# An antibody against a MarR family regulator

The surface this antibody Fv covers is an acidic stretch of helix and loop, flanked by hydrophobic patches, on a DNA-binding MarR family transcriptional regulator from Microbacterium. All structures and effects here come from structure prediction, with no binding measured.

Target: MVTPVARDKELSKALFGSSHMHAVIVAISDIDSDDFSAPQIMELTGLAASSVHTLITRLLRAGLIAKSGGLPGERTILYRREETNALEALARLGVRVAT

Starting design: VH: QVQLQQSGADLVRPGASVKLSCTASGFSISYRAMHWVKQRPEQGLEWIGRIFPVLGEIKYAPKFQDKATLTADTSSNTAYLQLSSLTSEDTAVYYCGRGNSPESWGQGTTLTVSS VL: DIVMTQSQKLMSTSVGDRVSITCKASQIIDIYLAWYQQKPGQSPKPLIYLASRRHTGVPDRFTGSGSGTDFTLTINNVQSDDLADYFCLQYLQSPYTFGAGTKLELK

A model of the two together, with the target as the first chain:
Amino acid sequence: MVTPVARDKELSKALFGSSHMHAVIVAISDIDSDDFSAPQIMELTGLAASSVHTLITRLLRAGLIAKSGGLPGERTILYRREETNALEALARLGVRVAT
Amino acid sequence: QVQLQQSGADLVRPGASVKLSCTASGFSISYRAMHWVKQRPEQGLEWIGRIFPVLGEIKYAPKFQDKATLTADTSSNTAYLQLSSLTSEDTAVYYCGRGNSPESWGQGTTLTVSS
Amino acid sequence: DIVMTQSQKLMSTSVGDRVSITCKASQIIDIYLAWYQQKPGQSPKPLIYLASRRHTGVPDRFTGSGSGTDFTLTINNVQSDDLADYFCLQYLQSPYTFGAGTKLELK
């Protein structure tokens, strides 16, 4: 029997070429504020920094997110959603048991 | 409109268990982190834990590890907090919340544990 | 656990004043700090995220600042509607932890 987490990883691999991309997209959708950071995604997903940054780079390249300005005097890179409806739709892919 | 509707106030005896509910409308709890927070006047706000259904993730604050159980029923769009072996220290208002820090809060459920 | 300290438990102010509420983390939390407002009988209301960003609908007289371990919520031109408890929260890592709160009252 495939667990919900294992099913999600299989779906993510099939659709995005990475077993972790859907988790990153779900985490981005969970952060309601306009800006978000890689450490927030790491906290929500449990993924390593290298994995999160690789997947963020793909989302940047796809135009789904973009860098927003950093805070004055702060080194943390912030991102914003460029395609909020698309990201929400992608976050909902494959989930059928929520009614 | 995002709304979180919590179950009504409850009065329970020490030693019992209780299950508090938080029903969401305007979004699916499957894709959102759902938090529980305890509030007592002298203790302030205490984060109990978080459940993130699609990720299969549940985290608890250490002090609630043996007290609280978080579950979610995605078919009814309801998150649950179960509290076991109740004592007077469990008398509090309990909030559910959505989002990463969280950003949307339920109205709170008052739990009173009294002999 | 990361301890969040709000050194002022009670602050008295007048309408039109500027007040600053402080919050200190026991270790570096970068910018992962939120501020909440709570009135008696109500749920906490989010004010600030990522230390300095206002949530939608929050008046611009509320300003958050700081990073690392030292954070400040500044309320300019205090209104009677601003009388409430104010809490900070760190959300860099679980367990998420709140400050004990600062009560703002009119003198």

Residues are numbered sequentially along each chain. Each variant is compared with the parent, the best design so far, and its replacements are dropped unless it becomes the new parent.

## The heavy-chain loops

Is complex formation predicted to be favoured or disfavoured by heavy N100H?

Result: Neither. In CDR-H3, histidine does what asparagine did, lying against target Ile31 and Leu44 and hydrogen bonding to Gln40. A few contacts slip elsewhere.

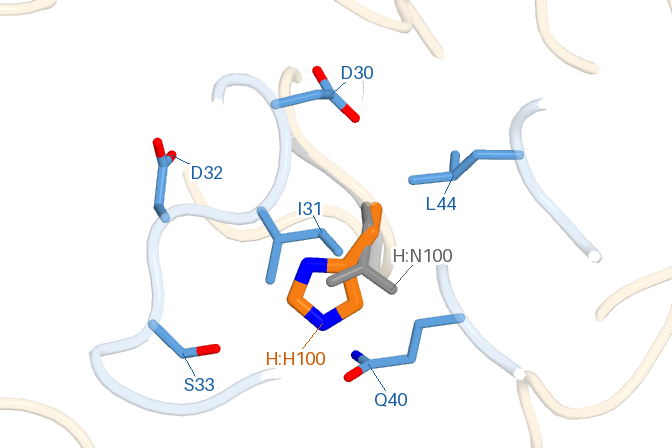
Heavy N100H near target Ile31, Gln40 and Leu44, with the old side chain gray, the new one orange and target residues blue. The close-ups each come from a single predicted structure, whose polar contacts are dashed; a bond that most other predictions lack is treated as absent in the text.

What consequence does heavy P53L have for modelled binding?

Result: It becomes stronger, and this variant becomes the parent. Neither proline nor leucine keeps a steady hold on the target, so contacts do not explain the gain. Removing proline may let CDR-H2 settle differently.

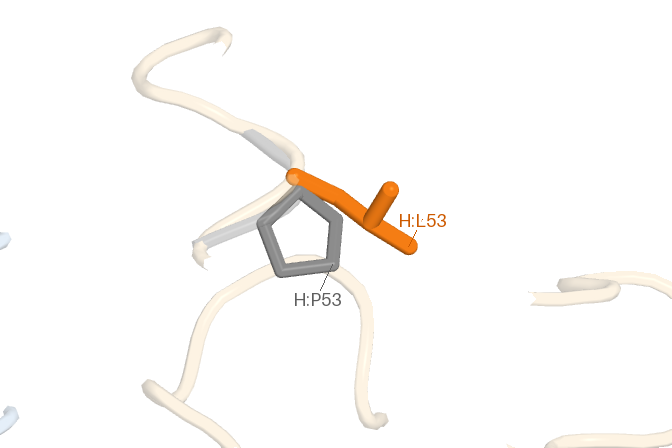
Heavy P53L, with no target residue close enough to be drawn.

What is heavy S28Q likely to do to binding?

Result: Likely nothing. Serine in CDR-H1 only grazes target Val95 and Val97, and the longer glutamine merely brushes Arg92.

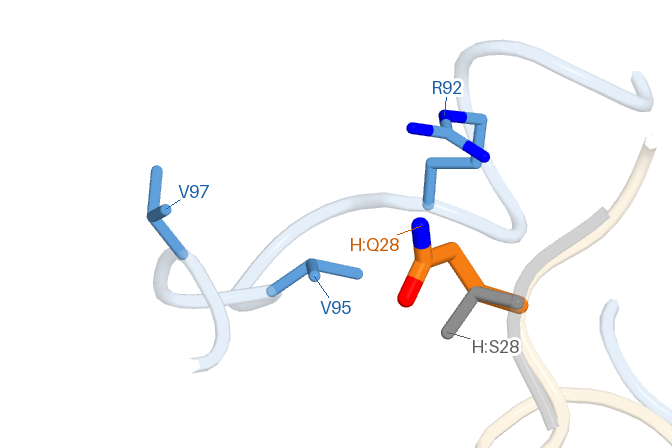
Heavy S28Q with target Arg92, Val95 and Val97.

## Around target Gln40 and Asp30

Does light Y32K favour or disfavour the predicted complex?

Result: It is strongly disfavoured. The CDR-L1 tyrosine hydrogen bonds to target Ser37 and rests against Ser37, Pro39 and Gln40. With lysine, the model finds no reliable placement, so the new contacts are unknown. A long, charged side chain may fit this spot poorly.

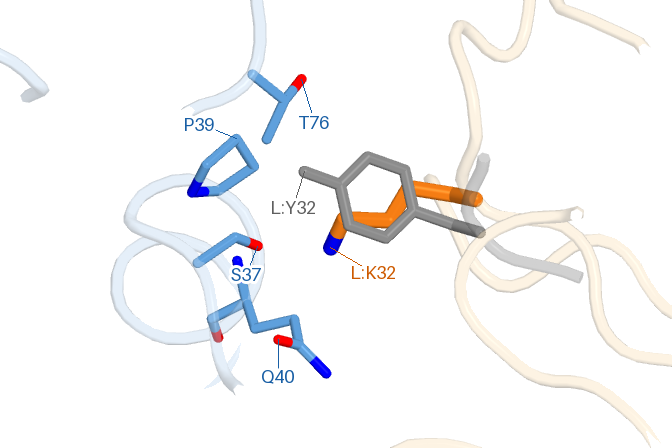
Light Y32K with target Ser37, Pro39, Gln40 and Thr76.

With heavy Leu53 now present, what consequence does heavy N100H have?

Result: Predicted binding becomes stronger, and this is the new parent. Histidine keeps asparagine's contact with target Ile31 and hydrogen bond to Gln40, adding packing against Gln40 and Leu44 and a hydrogen bond to Glu43. Light Tyr49 also engages target Asp35. The ring may bridge this site better, though its earlier neutral showing suggests a benefit that depends on context.

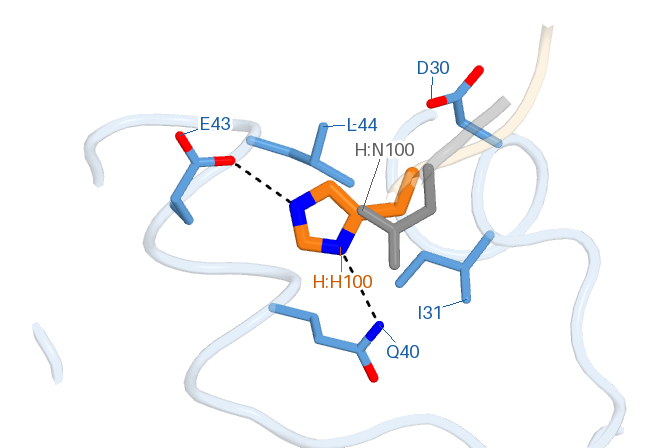
Heavy N100H with target Ile31, Gln40, Glu43 and Leu44.

What is heavy A33S likely to do to binding?

Result: Likely nothing. This CDR-H1 position already hydrogen bonds to target Asp30 through its backbone, and serine adds a bond from its hydroxyl. Light Tyr49 meanwhile lets go of target Asp35, which may offset the addition.

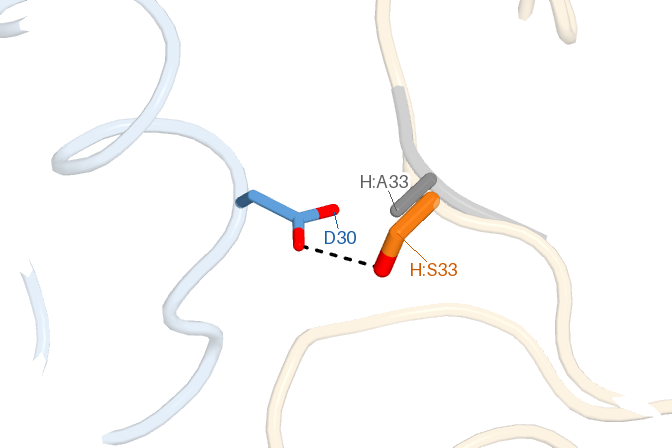
Heavy A33S with target Asp30.

## The flanks and target Glu43

Is complex formation favoured or disfavoured by heavy Y31K?

Result: Strongly disfavoured, in the prediction. The CDR-H1 tyrosine lies across target Ala91, Arg92 and Val95 and hydrogen bonds to Glu88. Lysine manages only a hydrogen bond to the backbone of target Leu93, and light Tyr49 loses target Asp35. This helical patch probably needs a broad ring, and positive charge may be unwelcome beside its arginine.

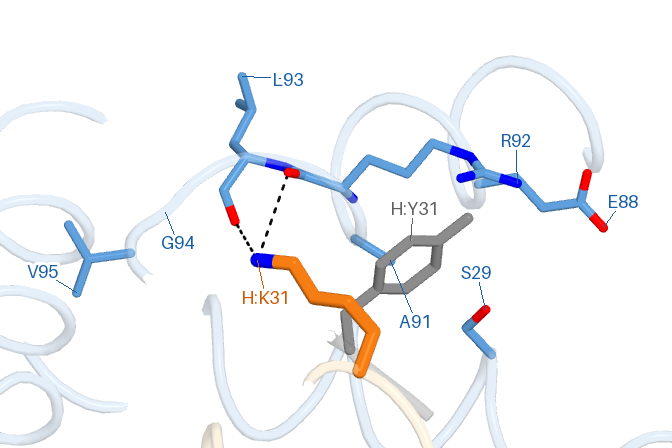
Heavy Y31K with target Glu88, Ala91, Arg92, Leu93 and Val95.

What consequence does heavy R50N have for computed binding?

Result: It becomes much weaker. The CDR-H2 arginine forms a salt bridge with target Glu43, whereas the shorter, neutral asparagine makes no lasting contact. Some packing goes on both flanks too. Charge and reach both appear to matter here.

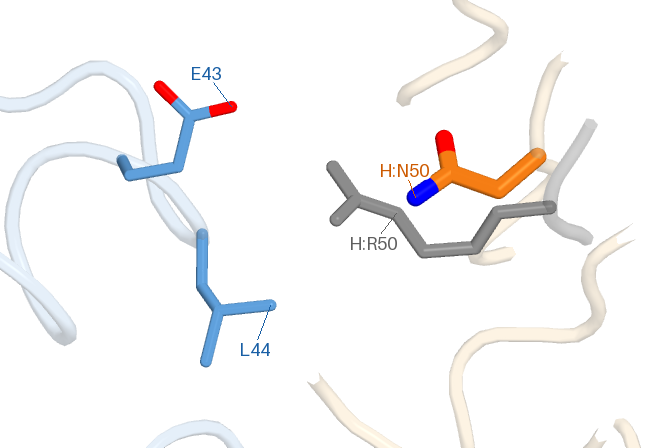
Heavy R50N with target Glu43 and Leu44.

What is light I31Y likely to do to binding?

Result: Likely diminish it greatly. Isoleucine in CDR-L1 sits against target Thr76, while tyrosine lies against Leu71 and Glu74 instead. Light Asp30 loses its hydrogen bond to target Thr76, and heavy Tyr31 loses target Val95. The larger ring may push the antibody out of position.

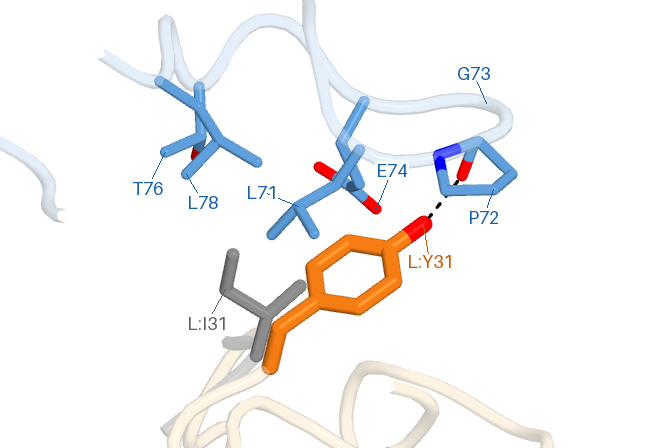
Light I31Y with target Leu71, Glu74 and Thr76.

Does heavy K59R favour or disfavour the modelled complex?

Result: It is disfavoured. Both residues form a salt bridge from CDR-H2 to target Glu43. Light Ser94 gains a hydrogen bond to that glutamate, while light Tyr49 loses packing against target Asp35. These contacts give no clear cause, but preserving the charge is evidently not enough.

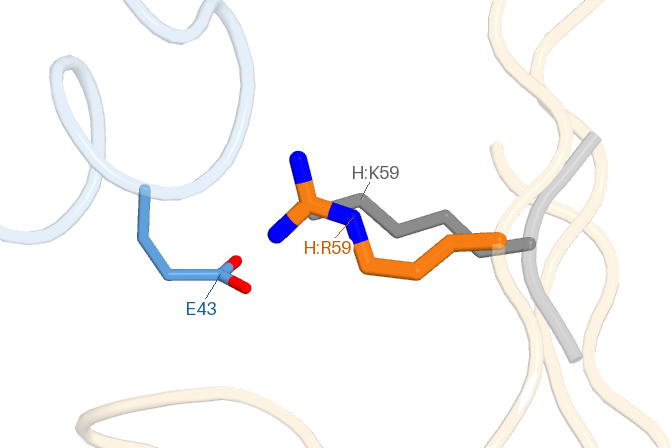
Heavy K59R with target Glu43.

## In and around the centre

What consequence does light Y32S have for predicted binding?

Result: It becomes stronger, and the variant becomes the parent. Serine gives up the tyrosine's contacts with target Ser37 and Gln40 and only skims Pro39. Elsewhere, heavy Arg32 trades target Ser29 and Glu88 for a hydrogen bond to the Asp30 backbone, heavy Glu103 bonds to target Ser33, and light Leu50 meets target Phe36. A small, neutral residue may let the surfaces seat more closely, which lysine would not allow.

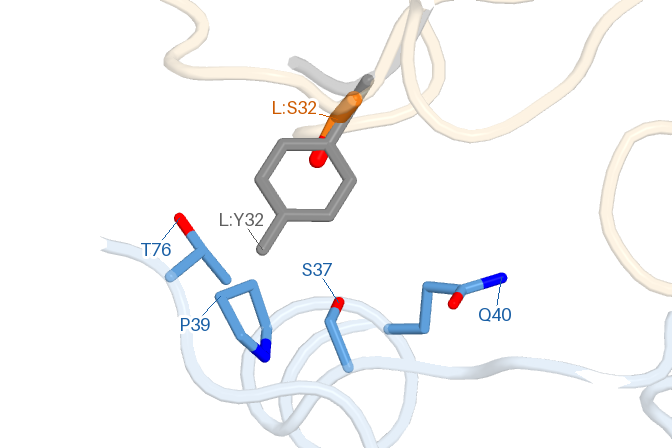
Light Y32S with target Ser37, Pro39, Gln40 and Thr76.

What is heavy A33S likely to do on this parent?

Result: Likely nothing. The hydroxyl again bonds to target Asp30, and heavy His100 gains a backbone hydrogen bond to the same residue. In apparent exchange, bonds from heavy Glu103 to target Ser33 and from light Tyr49 to target Asp34 disappear.

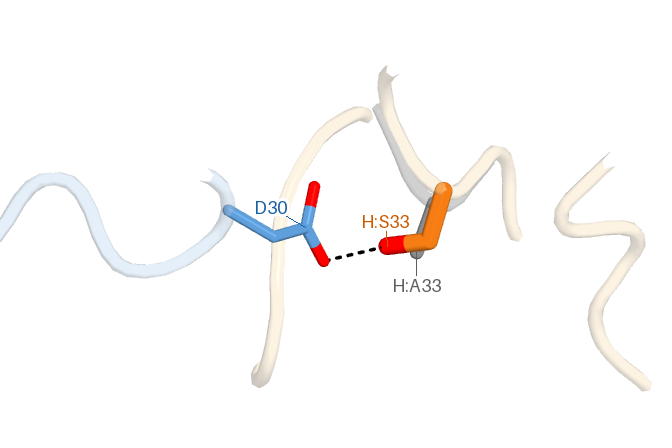
Heavy A33S with target Asp30.

Is the predicted complex favoured or disfavoured by heavy I29V?

Result: Neither. The replacement trims a hydrophobic CDR-H1 side chain that has no steady target contact before or after.

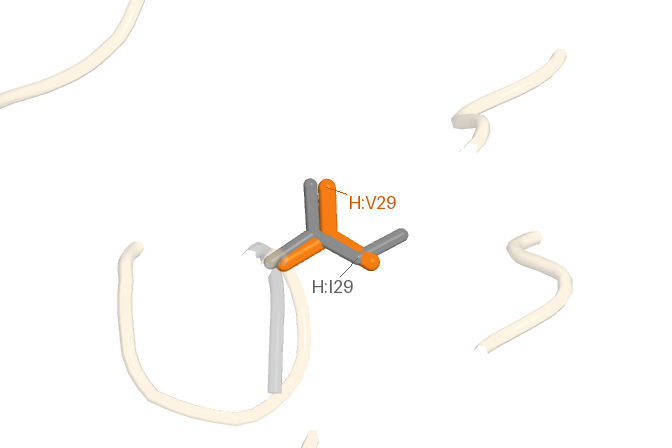
Heavy I29V, with no target residue near enough to be drawn.

What consequence does heavy S101V have for computed binding?

Result: Essentially none. The CDR-H3 serine makes no stable contact, and valine just reaches target Gln40. Hydrogen bonds to target Ser33 and Asp34 are lost elsewhere without evident cost.

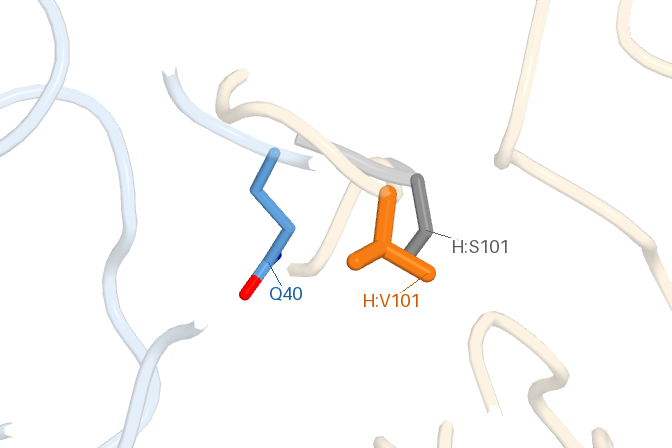
Heavy S101V with target Gln40.

What is the reversion heavy H100N likely to do to binding?

Result: Likely nothing. Both residues touch target Ile31 and hydrogen bond to Gln40, although heavy Arg32 loses its bond to the target Asp30 backbone. Histidine stays, but its advantage is not general.

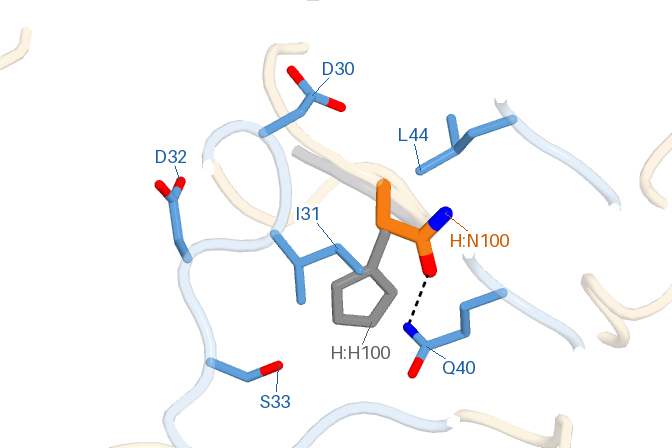
Heavy H100N with target Asp30, Ile31, Gln40 and Leu44.

## CDR-H1 and CDR-L3

Is complex formation favoured or disfavoured by heavy I29V, S30Y and A33S together?

Result: Favoured in the prediction, so all three enter the parent. Heavy position 29 still makes no steady contact, and heavy Tyr30 grazes target Pro4 where serine grazed Val95. Heavy Ser33 adds its hydroxyl bond to target Asp30, and heavy His100 gains a backbone bond there. I29V and A33S are each neutral alone, but S30Y has no separate test, so it cannot be told apart from a combined effect.

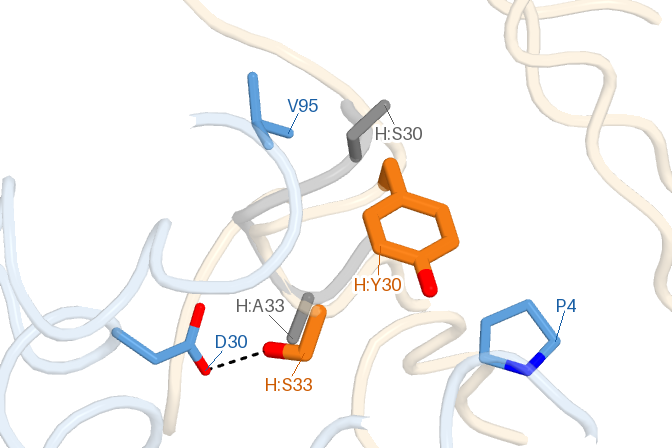
Heavy A33S and S30Y with target Pro4, Asp30 and Val95.

What consequence does light Y91I have for modelled binding?

Result: Essentially none. The CDR-L3 tyrosine rests on target Gln40, while isoleucine only brushes Gln40 and Glu43. The ring's contact seems dispensable.

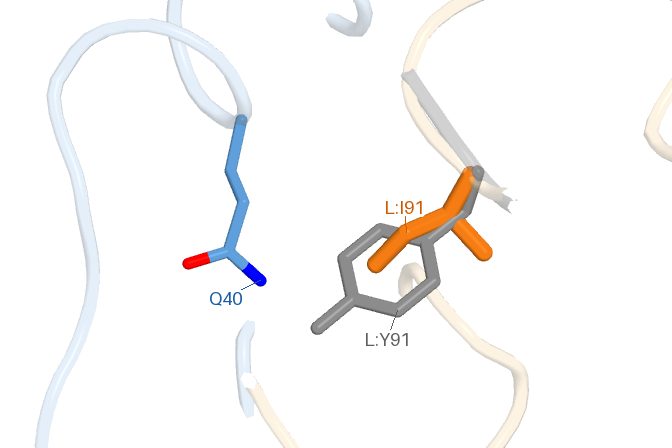
Light Y91I with target Gln40.

## What this target wants

The best design carries heavy I29V, S30Y, A33S, P53L and N100H, plus light Y32S. It is predicted to bind far better than the start, with a confidently modelled interface.

Final design: VH: QVQLQQSGADLVRPGASVKLSCTASGFSVYYRSMHWVKQRPEQGLEWIGRIFLVLGEIKYAPKFQDKATLTADTSSNTAYLQLSSLTSEDTAVYYCGRGHSPESWGQGTTLTVSS VL: DIVMTQSQKLMSTSVGDRVSITCKASQIIDISLAWYQQKPGQSPKPLIYLASRRHTGVPDRFTGSGSGTDFTLTINNVQSDDLADYFCLQYLQSPYTFGAGTKLELK

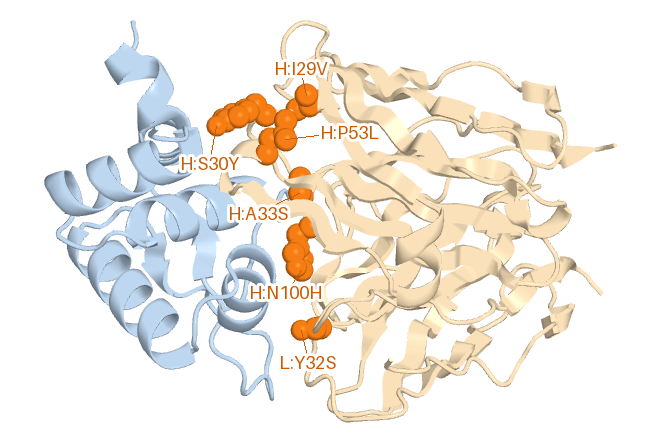
The whole final complex, with the target pale blue, the binder pale orange and side chains that differ from the start as orange spheres.

The predictions favour arginine at heavy 50 and lysine at heavy 59 opposite target Glu43, tyrosine at heavy 31 against target Arg92 and Val95, and a compact hydrophobic residue at light 31 against target Thr76. Light 32 does best with a small, neutral serine. Heavy 100 suits a polar side chain that reaches target Gln40, with histidine matching or beating asparagine. Leucine is preferred to proline at heavy 53, and the heavy Val29, Tyr30 and Ser33 combination helps as a set.

Other positions support the modelled interface but are never varied. Heavy Arg32, heavy Arg98 and light Arg53 pair with the target's acidic Asp30, Asp32, Asp35 and Glu74, while heavy Phe52, Val54 and Leu55 cover target Val26.

The predictions argue against lysine at heavy 31 or light 32, asparagine at heavy 50, arginine at heavy 59 and tyrosine at light 31. Even on this acidic surface, positive charge appears useful only where its shape and position fit.